Scientist: The target is a ketosteroid isomerase-like protein from Pontibacter: MKLTLLLALLLCALQAANTRDEALEDLANAEHRFAATSVKKGFHQAFVEHLAGDGLVFAPSPTNGKKLHAEAPESKALLTWYPAYADISSSLDWGYTTGPYAFKAAPEDTATAGAGFYLSVWKKQPDGQWKVAIDMGNSFAPNLLKEEVYRPAPAPENKPAKGTTEGLLTQDVKPVQPYFEETLIYRHGAYPVKYKDVIIEPAANVRYSNLGHDLSPAADMAYTYGRYSQPTAKGTETGYYLKVWRVLGGEWRLVAHNLVPERK

The starting binder is a nanobody: QVKLQESGGGLVQPGGSLRLSCASSVPDIIFDWMGWYRQAPGKQRELVAGIWEDGSTYYADSVKGRFTISRDDAKNTVFLQMNSLTTEDTAVYYCNAFRQQATLFENYWGQGTQVTVSS

In silico complex, binder last:
Amino acid sequence: MKLTLLLALLLCALQAANTRDEALEDLANAEHRFAATSVKKGFHQAFVEHLAGDGLVFAPSPTNGKKLHAEAPESKALLTWYPAYADISSSLDWGYTTGPYAFKAAPEDTATAGAGFYLSVWKKQPDGQWKVAIDMGNSFAPNLLKEEVYRPAPAPENKPAKGTTEGLLTQDVKPVQPYFEETLIYRHGAYPVKYKDVIIEPAANVRYSNLGHDLSPAADMAYTYGRYSQPTAKGTETGYYLKVWRVLGGEWRLVAHNLVPERK
Amino acid sequence: QVKLQESGGGLVQPGGSLRLSCASSVPDIIFDWMGWYRQAPGKQRELVAGIWEDGSTYYADSVKGRFTISRDDAKNTVFLQMNSLTTEDTAVYYCNAFRQQATLFENYWGQGTQVTVSS
């Protein structure tokens, strides 16, 4: 009796030790299934099936993605993508994914018409399925595409501290953003770069106007989104942002900073 | 709603030239990609030439050196200059335009214009 119970507890502990890696793998597999649906059924149907019911996309303003894609005209275009990176909250029910995408006007085309990098935040639904809560793609010329090798995020060294909503929203609109060396910076026309590799400050004089946010149940992962404006040589650029946050060293830090300009 | 209208097709003798035009019904949209495709009888539609927003171009091997794609963003129009035509260039030519805003992928097709190369 006691030996059998001890063996069962040891097996449960071994199962628990693998739980984060399995949940992160499940998230990555959800991304692969989303991408596979795009190839099989077309990208509009893929978004309809894999977005959460309240899932947001940007067109260019935040909008209900299921509705947008369900009402879109039929398209034979081919949209393909794969994850380059994935990370998961300590509650194992939120995560984000990012990777390159390619768009062909027809599936058999030898040239890629459009390309870029997507950023998606996922939430595990009450039925246990992963669905996309918010998605923002940034674009660049297809000749910038390169092959990415998938990397899952390493487990945190320490249990993350809980962040606060007030702290998040205060940081979100500050002129100086809390970058760290691994923050991924997305800009229209450029391949994403890590902050440590940035030559020119990517958000110099950007002003942010928050339109929404949410925090993971563990409050160690969050996203914020809204409008931005930035002075440029050609006048003020305006558009929309999506930021993904983690609590690192007790503080909210940006893991992803995505700015997409409004284009006419 | 964006609509694409091709023009400039017709009958031409081998060795001749034609210039195709494709205009968008919405003049102030900037497309990331505009392309010319063709479909000959009994064949699949194929990409002939494309031009990206930055002015870079793509050409199928069968038309390199003979065809030139260009765009006029002020008129939101793409052109295909077709020189040294052969009977193998006989097809319906379709215009395509693509643009992306964040997660919105807009992909438009014209109705086509007939090009016939025969003596």
């Amino acid at each position: 009796m006691k030996l059998t119970l001890l063996l069962a507890l040891l097996l449960c502990a071994l199962q628990a030790a693998n739980t984060r890696d399995e949940a992160l793998e499940d998230l990555a597999n959800a991304e692969h299934r989303f991408a596979a649906t795009s190839v099989k059924k077309g990208f509009h149907q893929a978004f309809v099936e894999h977005l959460a019911g309240d899932g947001l996309v940007f067109a260019p303003s935040p909008t209900n993605g299921k509705k947008l894609h369900a009402e879109a005209p039929e398209s034979k275009a081919l949209l393909t993508w794969y994850p380059a990176y994935a990370d998961i909250s300590s509650s194992l029910d939120w995560g984000y994914t990012t990777g390159p995408y390619a768009f062909k006007a027809a599936p058999e085309d030898t040239a890629t018409a459009g390309a870029g990098f997507y950023l998606s935040v996922w939430k595990k639904q009450p039925d246990g399925q992963w669905k996309v809560a918010i998605d923002m793609g940034n674009s660049f010329a297809p000749n910038l595409l390169k092959e990415e090798v998938y990397r899952p995020a390493p487990a945190p060294e320490n249990k993350p501290a809980k962040g606060t909503t007030e702290g998040l929203l205060t940081q979100d609109v500050k002129p100086v953003q809390p970058y760290f060396e691994e923050t991924l910076i997305y800009r229209h026309g450029a391949y994403p770069v890590k902050y440590k590799d940035v030559i020119i400050e990517p958000a110099a004089n950007v002003r942010y106007s928050n339109l929404g946010h949410d925090l993971s149940p563990a409050a160690d992962m969050a996203y914020t989104y809204g409008r931005y404006s930035q002075p440029t040589a050609k006048g003020t650029e305006t558009g929309y942002y999506l930021k993904v946050w983690r609590v690192l060293g007790g503080e909210w830090r940006l893991v992803a900073h995505n700015l997409v300009p409004e284009r006419k | 709603q964006v609509k694409l209208q091709e023009s400039g097709g017709g009958l031409v003798q081998p060795g001749g030239s034609l210039r195709l035009s494709c205009a968008s019904s919405v003049p102030d949209i900037i497309f990331d990609w505009m392309g010319w495709y063709r479909q000959a009888p009994g064949k699949q539609r194929e990409l002939v030439a494309g031009i990206w927003e930055d002015g870079s171009t793509y050409y199928a091997d069968s038309v390199k050196g003979r065809f030139t794609i260009s765009r006029d963003d002020a008129k939101n129009t793409v052109f295909l200059q077709m020189n040294s035509l052969t009977t193998e260039d006989t097809a319906v030519y379709y215009c395509n335009a693509f643009r992306q805003q964040a997660t919105l992928f807009e992909n438009y097709w014209g109705q086509g214009t007939q090009v016939t190369v025969s003596s």

How does it sit?

Colleague: Every structure and outcome here is computed rather than measured. With each chain numbered sequentially, the binder's CDR3 lies across target strands bearing Phe58, Tyr101 and Phe103. CDR1, CDR2 and framework residues meet the target's Asp109–Ala113 stretch, while binder Asp32 and Glu53 pair with target Arg263.

Scientist: In CDR3, Phe105 nestles against target Phe43, Leu79, Tyr101 and Phe103. Your call on Phe105→Val: keep, cut or indifferent?

Colleague: Cut; predicted binding worsens. Valine reaches only the two phenylalanines, probably underfilling this hydrophobic patch.

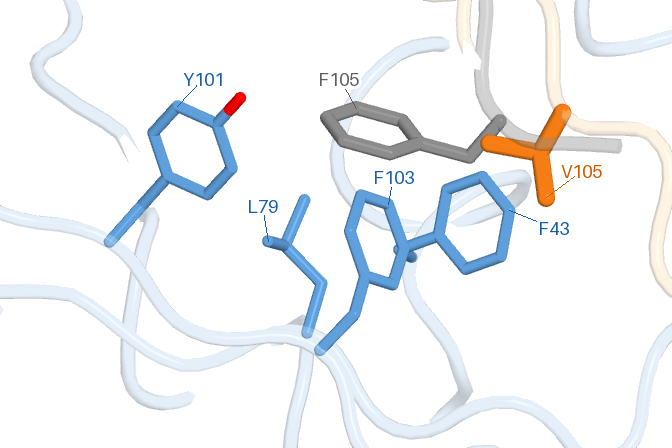
Phe105→Val beside target Phe43, Leu79, Tyr101 and Phe103, with the old side chain gray, the new orange and the target blue. The close-ups each come from a single predicted structure, whose polar contacts are dashed; a bond that most other predictions lack is treated as absent in the text.

Scientist: In CDR2, Asp54 grazes target Ala141 and Tyr58 hydrogen-bonds to Thr110; CDR3's Thr103 pairs backbones with target Phe58. Briefly: Asp54→Tyr/Tyr58→Phe/Thr103→Tyr and binding?

Colleague: The prediction is sharply impaired. Tyr54 reaches target Gly189 and Tyr103 reaches Asp135, but the Thr110 bond and backbone pairing disappear. Any of the edits could be responsible.

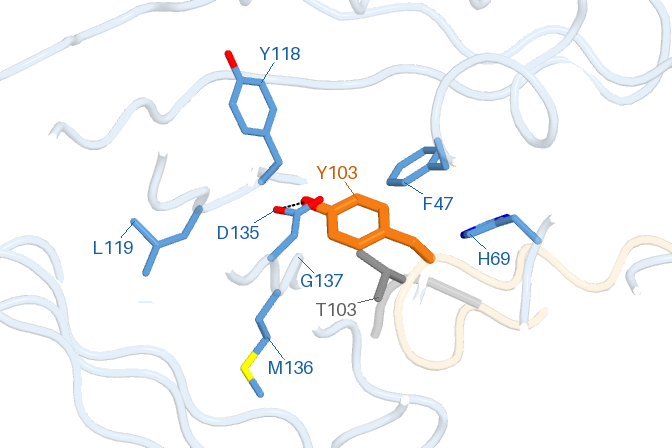
Thr103→Tyr near target Asp135, Met136 and Gly137.

Scientist: Binder Tyr58 also touches target Ala111, and CDR3's Phe98 covers Phe103, Ala113 and Gly114. Would Tyr58→Trp/Phe98→Ile hold the target more firmly?

Colleague: No, less firmly in the model. Tryptophan loses target Thr110, and isoleucine trades Ala113 and Gly114 for Ala105. Either loss might matter.

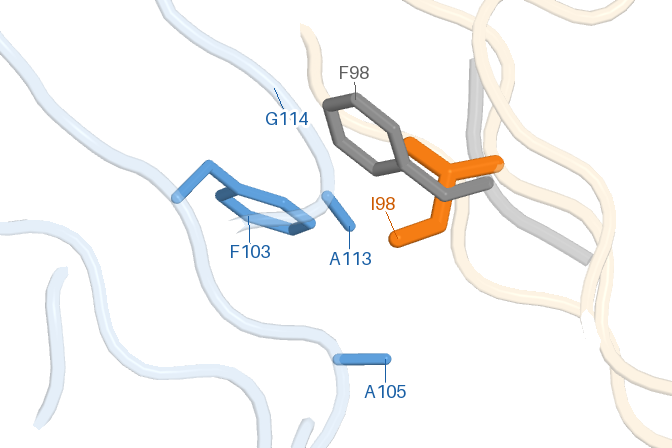
Phe98→Ile among target Phe103, Ala105, Ala113 and Gly114.

Scientist: Is Phe98→Tyr, on that same patch, deleterious?

Colleague: No, it is predicted to be advantageous and becomes the current lead. Tyrosine preserves the ring and all three partners. Its hydroxyl shows no new bond, so the contacts leave the gain unexplained.

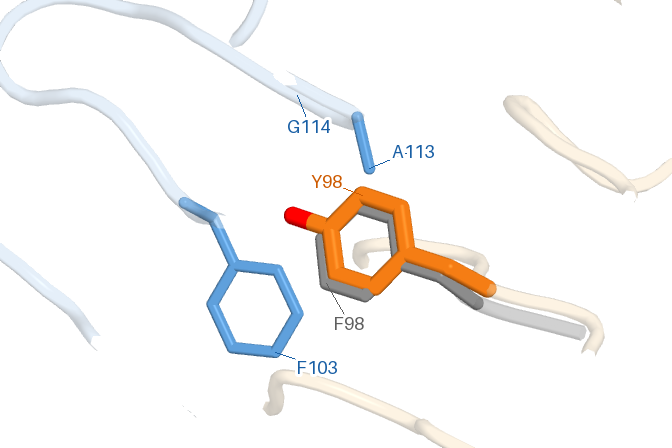
Phe98→Tyr against target Phe103, Ala113 and Gly114.

Scientist: Binder Tyr58 still meets target Thr110 and Ala111. Describe the change in affinity from Tyr58→Arg.

Colleague: Predicted affinity holds steady, so the lead stands. Arginine also bonds to Thr110 and touches Ala111, suggesting a ring is optional.

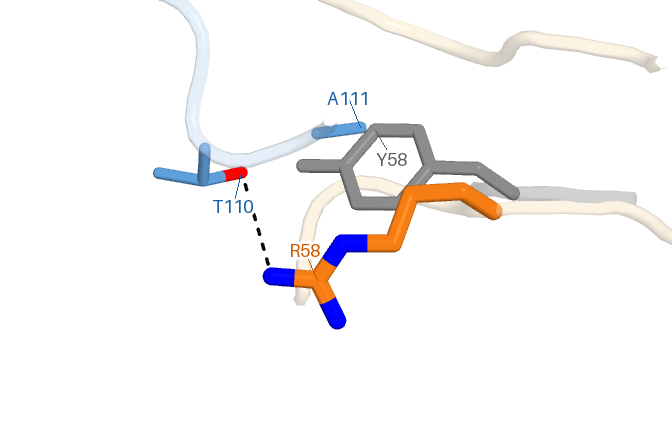
Tyr58→Arg beside target Thr110 and Ala111.

Scientist: CDR3's Arg99 bonds to the backbone of target Lys264, close to positively charged Arg263. Does Arg99→Tyr improve binding, or is it a liability?

Colleague: Neither; it's predicted neutral, and arginine stays. Tyrosine makes no lasting contact. Perhaps losing the bond and relieving the repulsion cancel out.

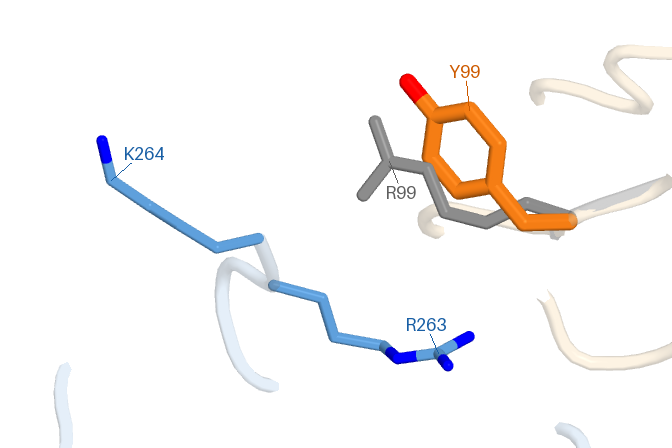
Arg99→Tyr near target Arg263 and Lys264.

Scientist: Binder Phe105 retains its four hydrophobic partners in the current lead. Keep, cut or indifferent on Phe105→Val here?

Colleague: Cut; modelled binding worsens greatly. Valine again misses target Leu79 and Tyr101, and binder Asn107 lets go of target Ala105. The small side chain may loosen its neighbors too.

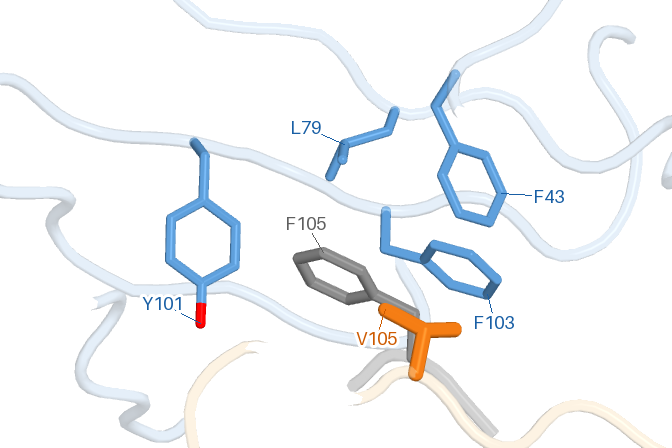
Phe105→Val with target Phe43, Leu79, Tyr101 and Phe103.

Scientist: Binder Tyr98 and Phe105 share target Phe103. What does Tyr98→Trp/Phe105→Trp do to binding?

Colleague: It severely impairs it, by prediction. Trp98 loses target Gly114, Trp105 loses Phe43 and Leu79, and framework Tyr37 releases target Asp109. The larger rings find other partners, but one or both may fit poorly.

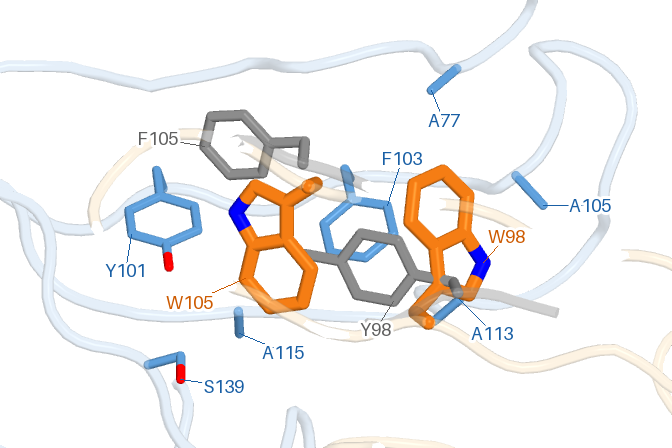
Tyr98→Trp/Phe105→Trp around target Tyr101, Phe103 and Ala113.

Scientist: CDR1's Trp33 rests on target Ala111 and Ala113. Would Trp33→Thr give a firmer hold?

Colleague: No, a weaker one is expected. Threonine only skims target Ala113 and Pro142, the binder shifts, and its Tyr37 loses target Asp109. The broad indole probably braces this loop.

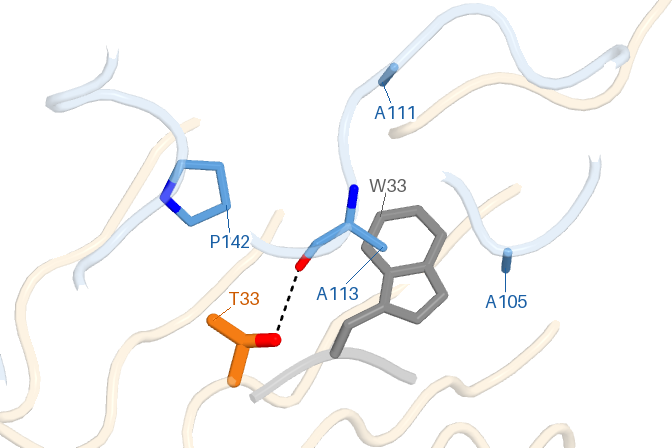
Trp33→Thr near target Ala111, Ala113 and Pro142.

Scientist: CDR1's Ile30 brushes target Arg263 and Lys264, Tyr98 covers its Phe103 patch, and CDR3's Ala102 touches target Phe58. Is Ile30→Thr/Tyr98→Gln/Ala102→Phe deleterious?

Colleague: Yes, strongly so in the prediction. Thr30 bonds to the target's Lys264 backbone and Phe102 adds partners including Met136 and Val260, but Gln98 keeps only Ala113 and the binder moves. The new contacts apparently cannot compensate.

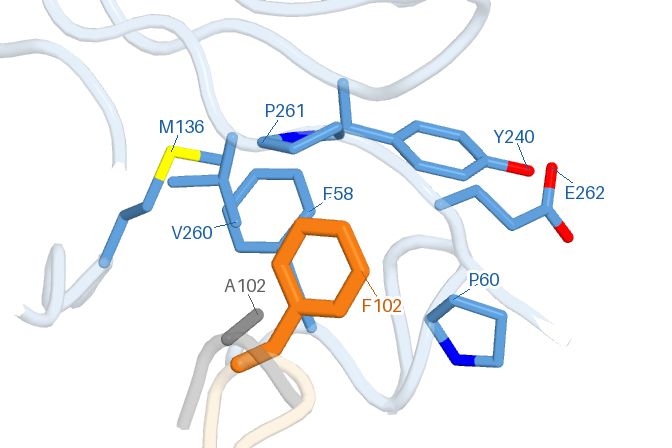
Ala102→Phe among target Phe58, Pro60, Met136, Tyr240 and Val260.

Scientist: In CDR1, Asp28 grazes target Lys264 and Asp32 forms a salt bridge with Arg263. How does affinity change with Asp28→Gly/Asp32→Asn?

Colleague: Predicted affinity rises, making this the current lead. Both new residues touch lightly, and that bridge is gone. However, binder Ala102 gains target Val260, and binder Thr103 bonds to target Gly137's backbone. CDR3 may settle better, though neither edit can be credited alone.

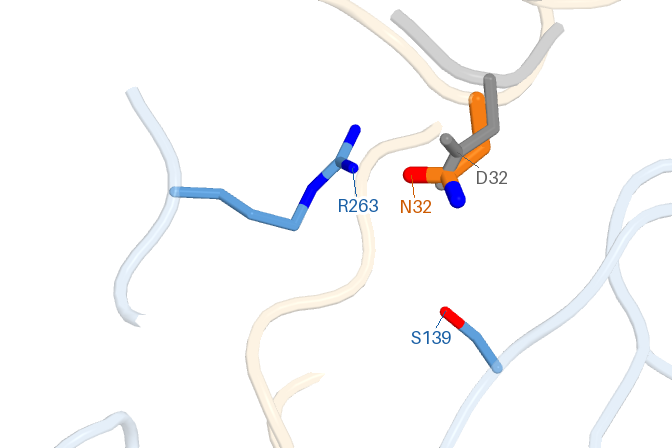
Asp32→Asn near target Ser139 and Arg263.

Scientist: Binder Gly28 skims target Lys264, while Trp33 and Tyr98 both touch Ala113. Is Gly28→Glu/Trp33→Lys/Tyr98→Leu an improvement or a liability?

Colleague: A large predicted liability. Glu28 stays peripheral, Lys33 hardly reaches the target, and Leu98 retains only Phe103. Removing both rings plausibly leaves Ala113 poorly covered.

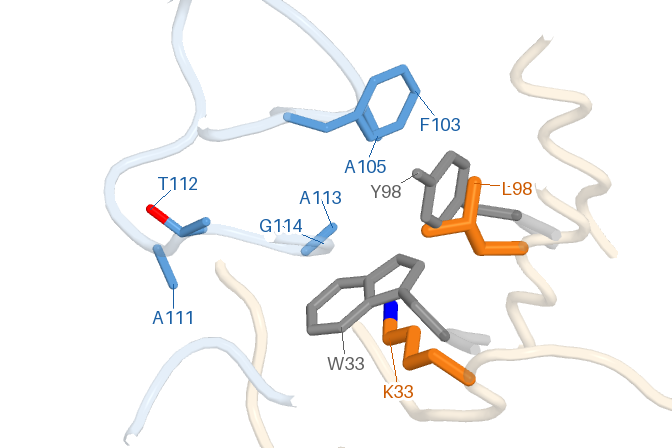
Trp33→Lys/Tyr98→Leu around target Phe103, Ala111 and Ala113.

Scientist: CDR2's Glu53 pairs with target Arg263, Tyr98 holds its patch, and CDR3's Leu104 touches target Ala59 and bonds to Phe58's backbone. Your call on Glu53→Tyr/Tyr98→Met/Leu104→Trp?

Colleague: Cut; computed binding is much worse. Tyr53 forfeits the salt bridge, Met98 loses target Gly114, and Trp104 leaves its old partners for Phe43, Leu68, His69 and Phe103. CDR3 seems displaced, but the blame can't be divided.

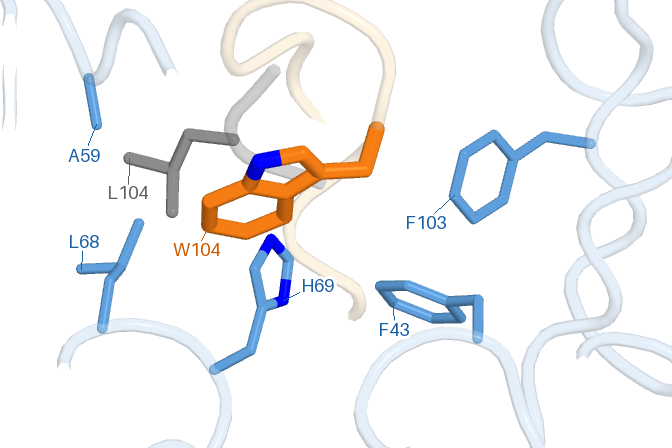
Leu104→Trp near target Phe43, Ala59, Leu68 and His69, with the old binder overlaid on the new pose.

Scientist: Binder Trp33 still spans target Ala111 and Ala113. Briefly: Trp33→Met and binding?

Colleague: The model says it suffers. Methionine just brushes Ala113, and binder Tyr37 and Leu47 lose target Asp109. Hydrophobicity without the ring's breadth seems insufficient.

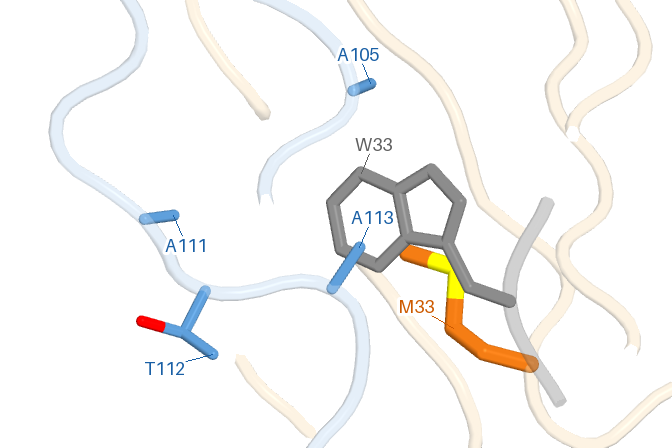
Trp33→Met beside target Ala111 and Ala113.

Scientist: CDR2's Ser56 has no regular partner. CDR3's Gln100 bonds to target Tyr101, and Thr103 to the backbones of Phe58, Asp135 and Gly137. Would Ser56→Gly/Gln100→Asp/Thr103→Asp grip more firmly?

Colleague: Yes, more firmly by prediction, and all three enter the current lead. Gly56 stays clear. Asp100 bonds to target Ser139 and forms a salt bridge with Arg263. Asp103 bonds to the Phe58 and Gly137 backbones and touches Met136, despite the like charge of target Asp135 nearby. Either aspartate could explain the gain.

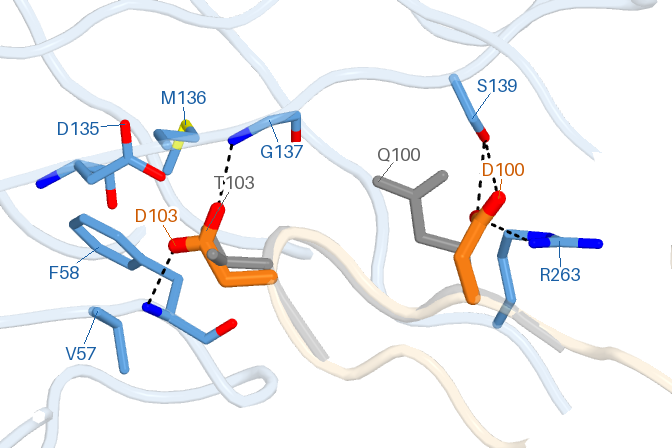
Gln100→Asp/Thr103→Asp with target Phe58, Asp135, Gly137, Ser139 and Arg263.

Scientist: With binder Trp33 on the two alanines and Asp103 bridging target Phe58 and Gly137, is Trp33→Thr/Asp103→Ser deleterious?

Colleague: Yes, predicted binding drops steeply. Thr33 loses target Ala111, and Ser103 keeps Val57 and Phe58 but loses Asp135 through Gly137. Trp33→Thr hurt an earlier lead by itself, so serine's share is uncertain.

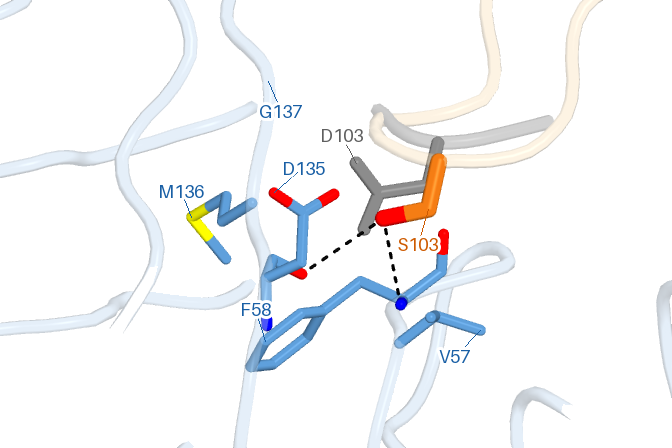
Asp103→Ser beside target Val57, Phe58 and Asp135 through Gly137.

Scientist: Binder Gly28 lies lightly against target Lys264. Adding it to those two positions, describe affinity after Gly28→Asp/Trp33→Thr/Asp103→Ser.

Colleague: Predicted affinity falls far below the lead's. The same losses recur and the binder shifts. Asp28 only grazes Lys264, apparently offering no rescue.

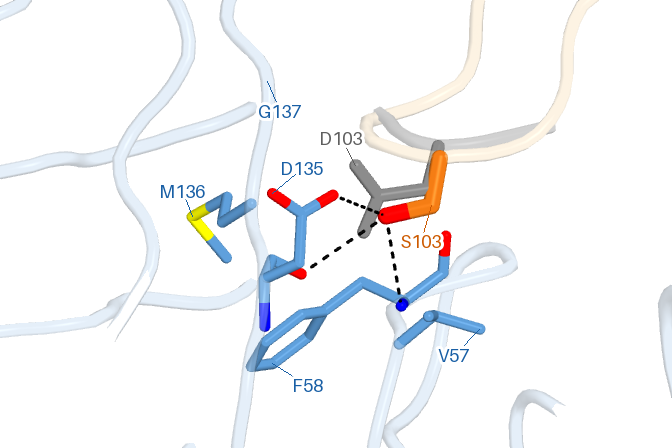
Asp103→Ser near target Phe58, Met136 and Gly137.

Scientist: Which design is best overall?

Colleague: The one carrying Asp28→Gly/Asp32→Asn/Ser56→Gly/Phe98→Tyr/Gln100→Asp/Thr103→Asp, with a confidently modelled interface and far better predicted binding than the start.

Its sequence is: QVKLQESGGGLVQPGGSLRLSCASSVPGIIFNWMGWYRQAPGKQRELVAGIWEDGGTYYADSVKGRFTISRDDAKNTVFLQMNSLTTEDTAVYYCNAYRDQADLFENYWGQGTQVTVSS

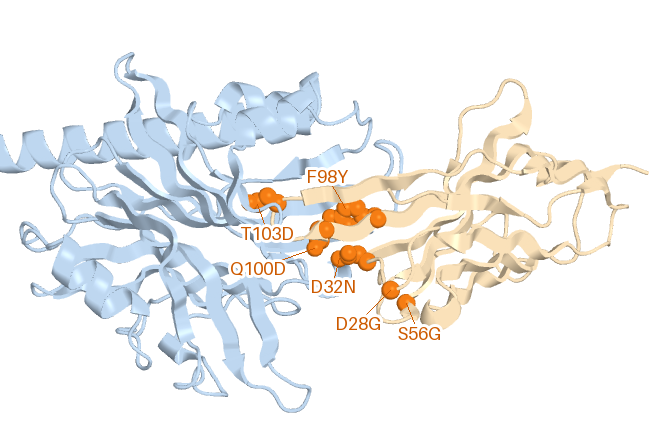
The final complex, with the target pale blue, the binder pale orange and changed side chains as orange spheres.

Scientist: So what does this target want from a binder?

Colleague: The predictions favor three aromatic anchors: Trp33 over target Ala111 and Ala113, Tyr98 over Phe103, Ala113 and Gly114, and Phe105 against Phe43, Leu79, Tyr101 and Phe103. Smaller replacements at 33 and 105 fare worse even alone, while the case against nonaromatics at 98, or tryptophan at 98 or 105, rests on combined edits.

Around those anchors, the best model has acidic Glu53 and Asp100 facing target Arg263, Asp103 bonded to the target's Phe58 and Gly137 backbones, and Tyr37 holding target Asp109. Binder position 58 accepts tyrosine or arginine, both able to bond to target Thr110, and position 99 tolerates losing its contact. The predictions suggest avoiding shrunken anchors and being wary of bulky rings at 102 through 104, which appear only in much weaker combinations, even when they add contacts.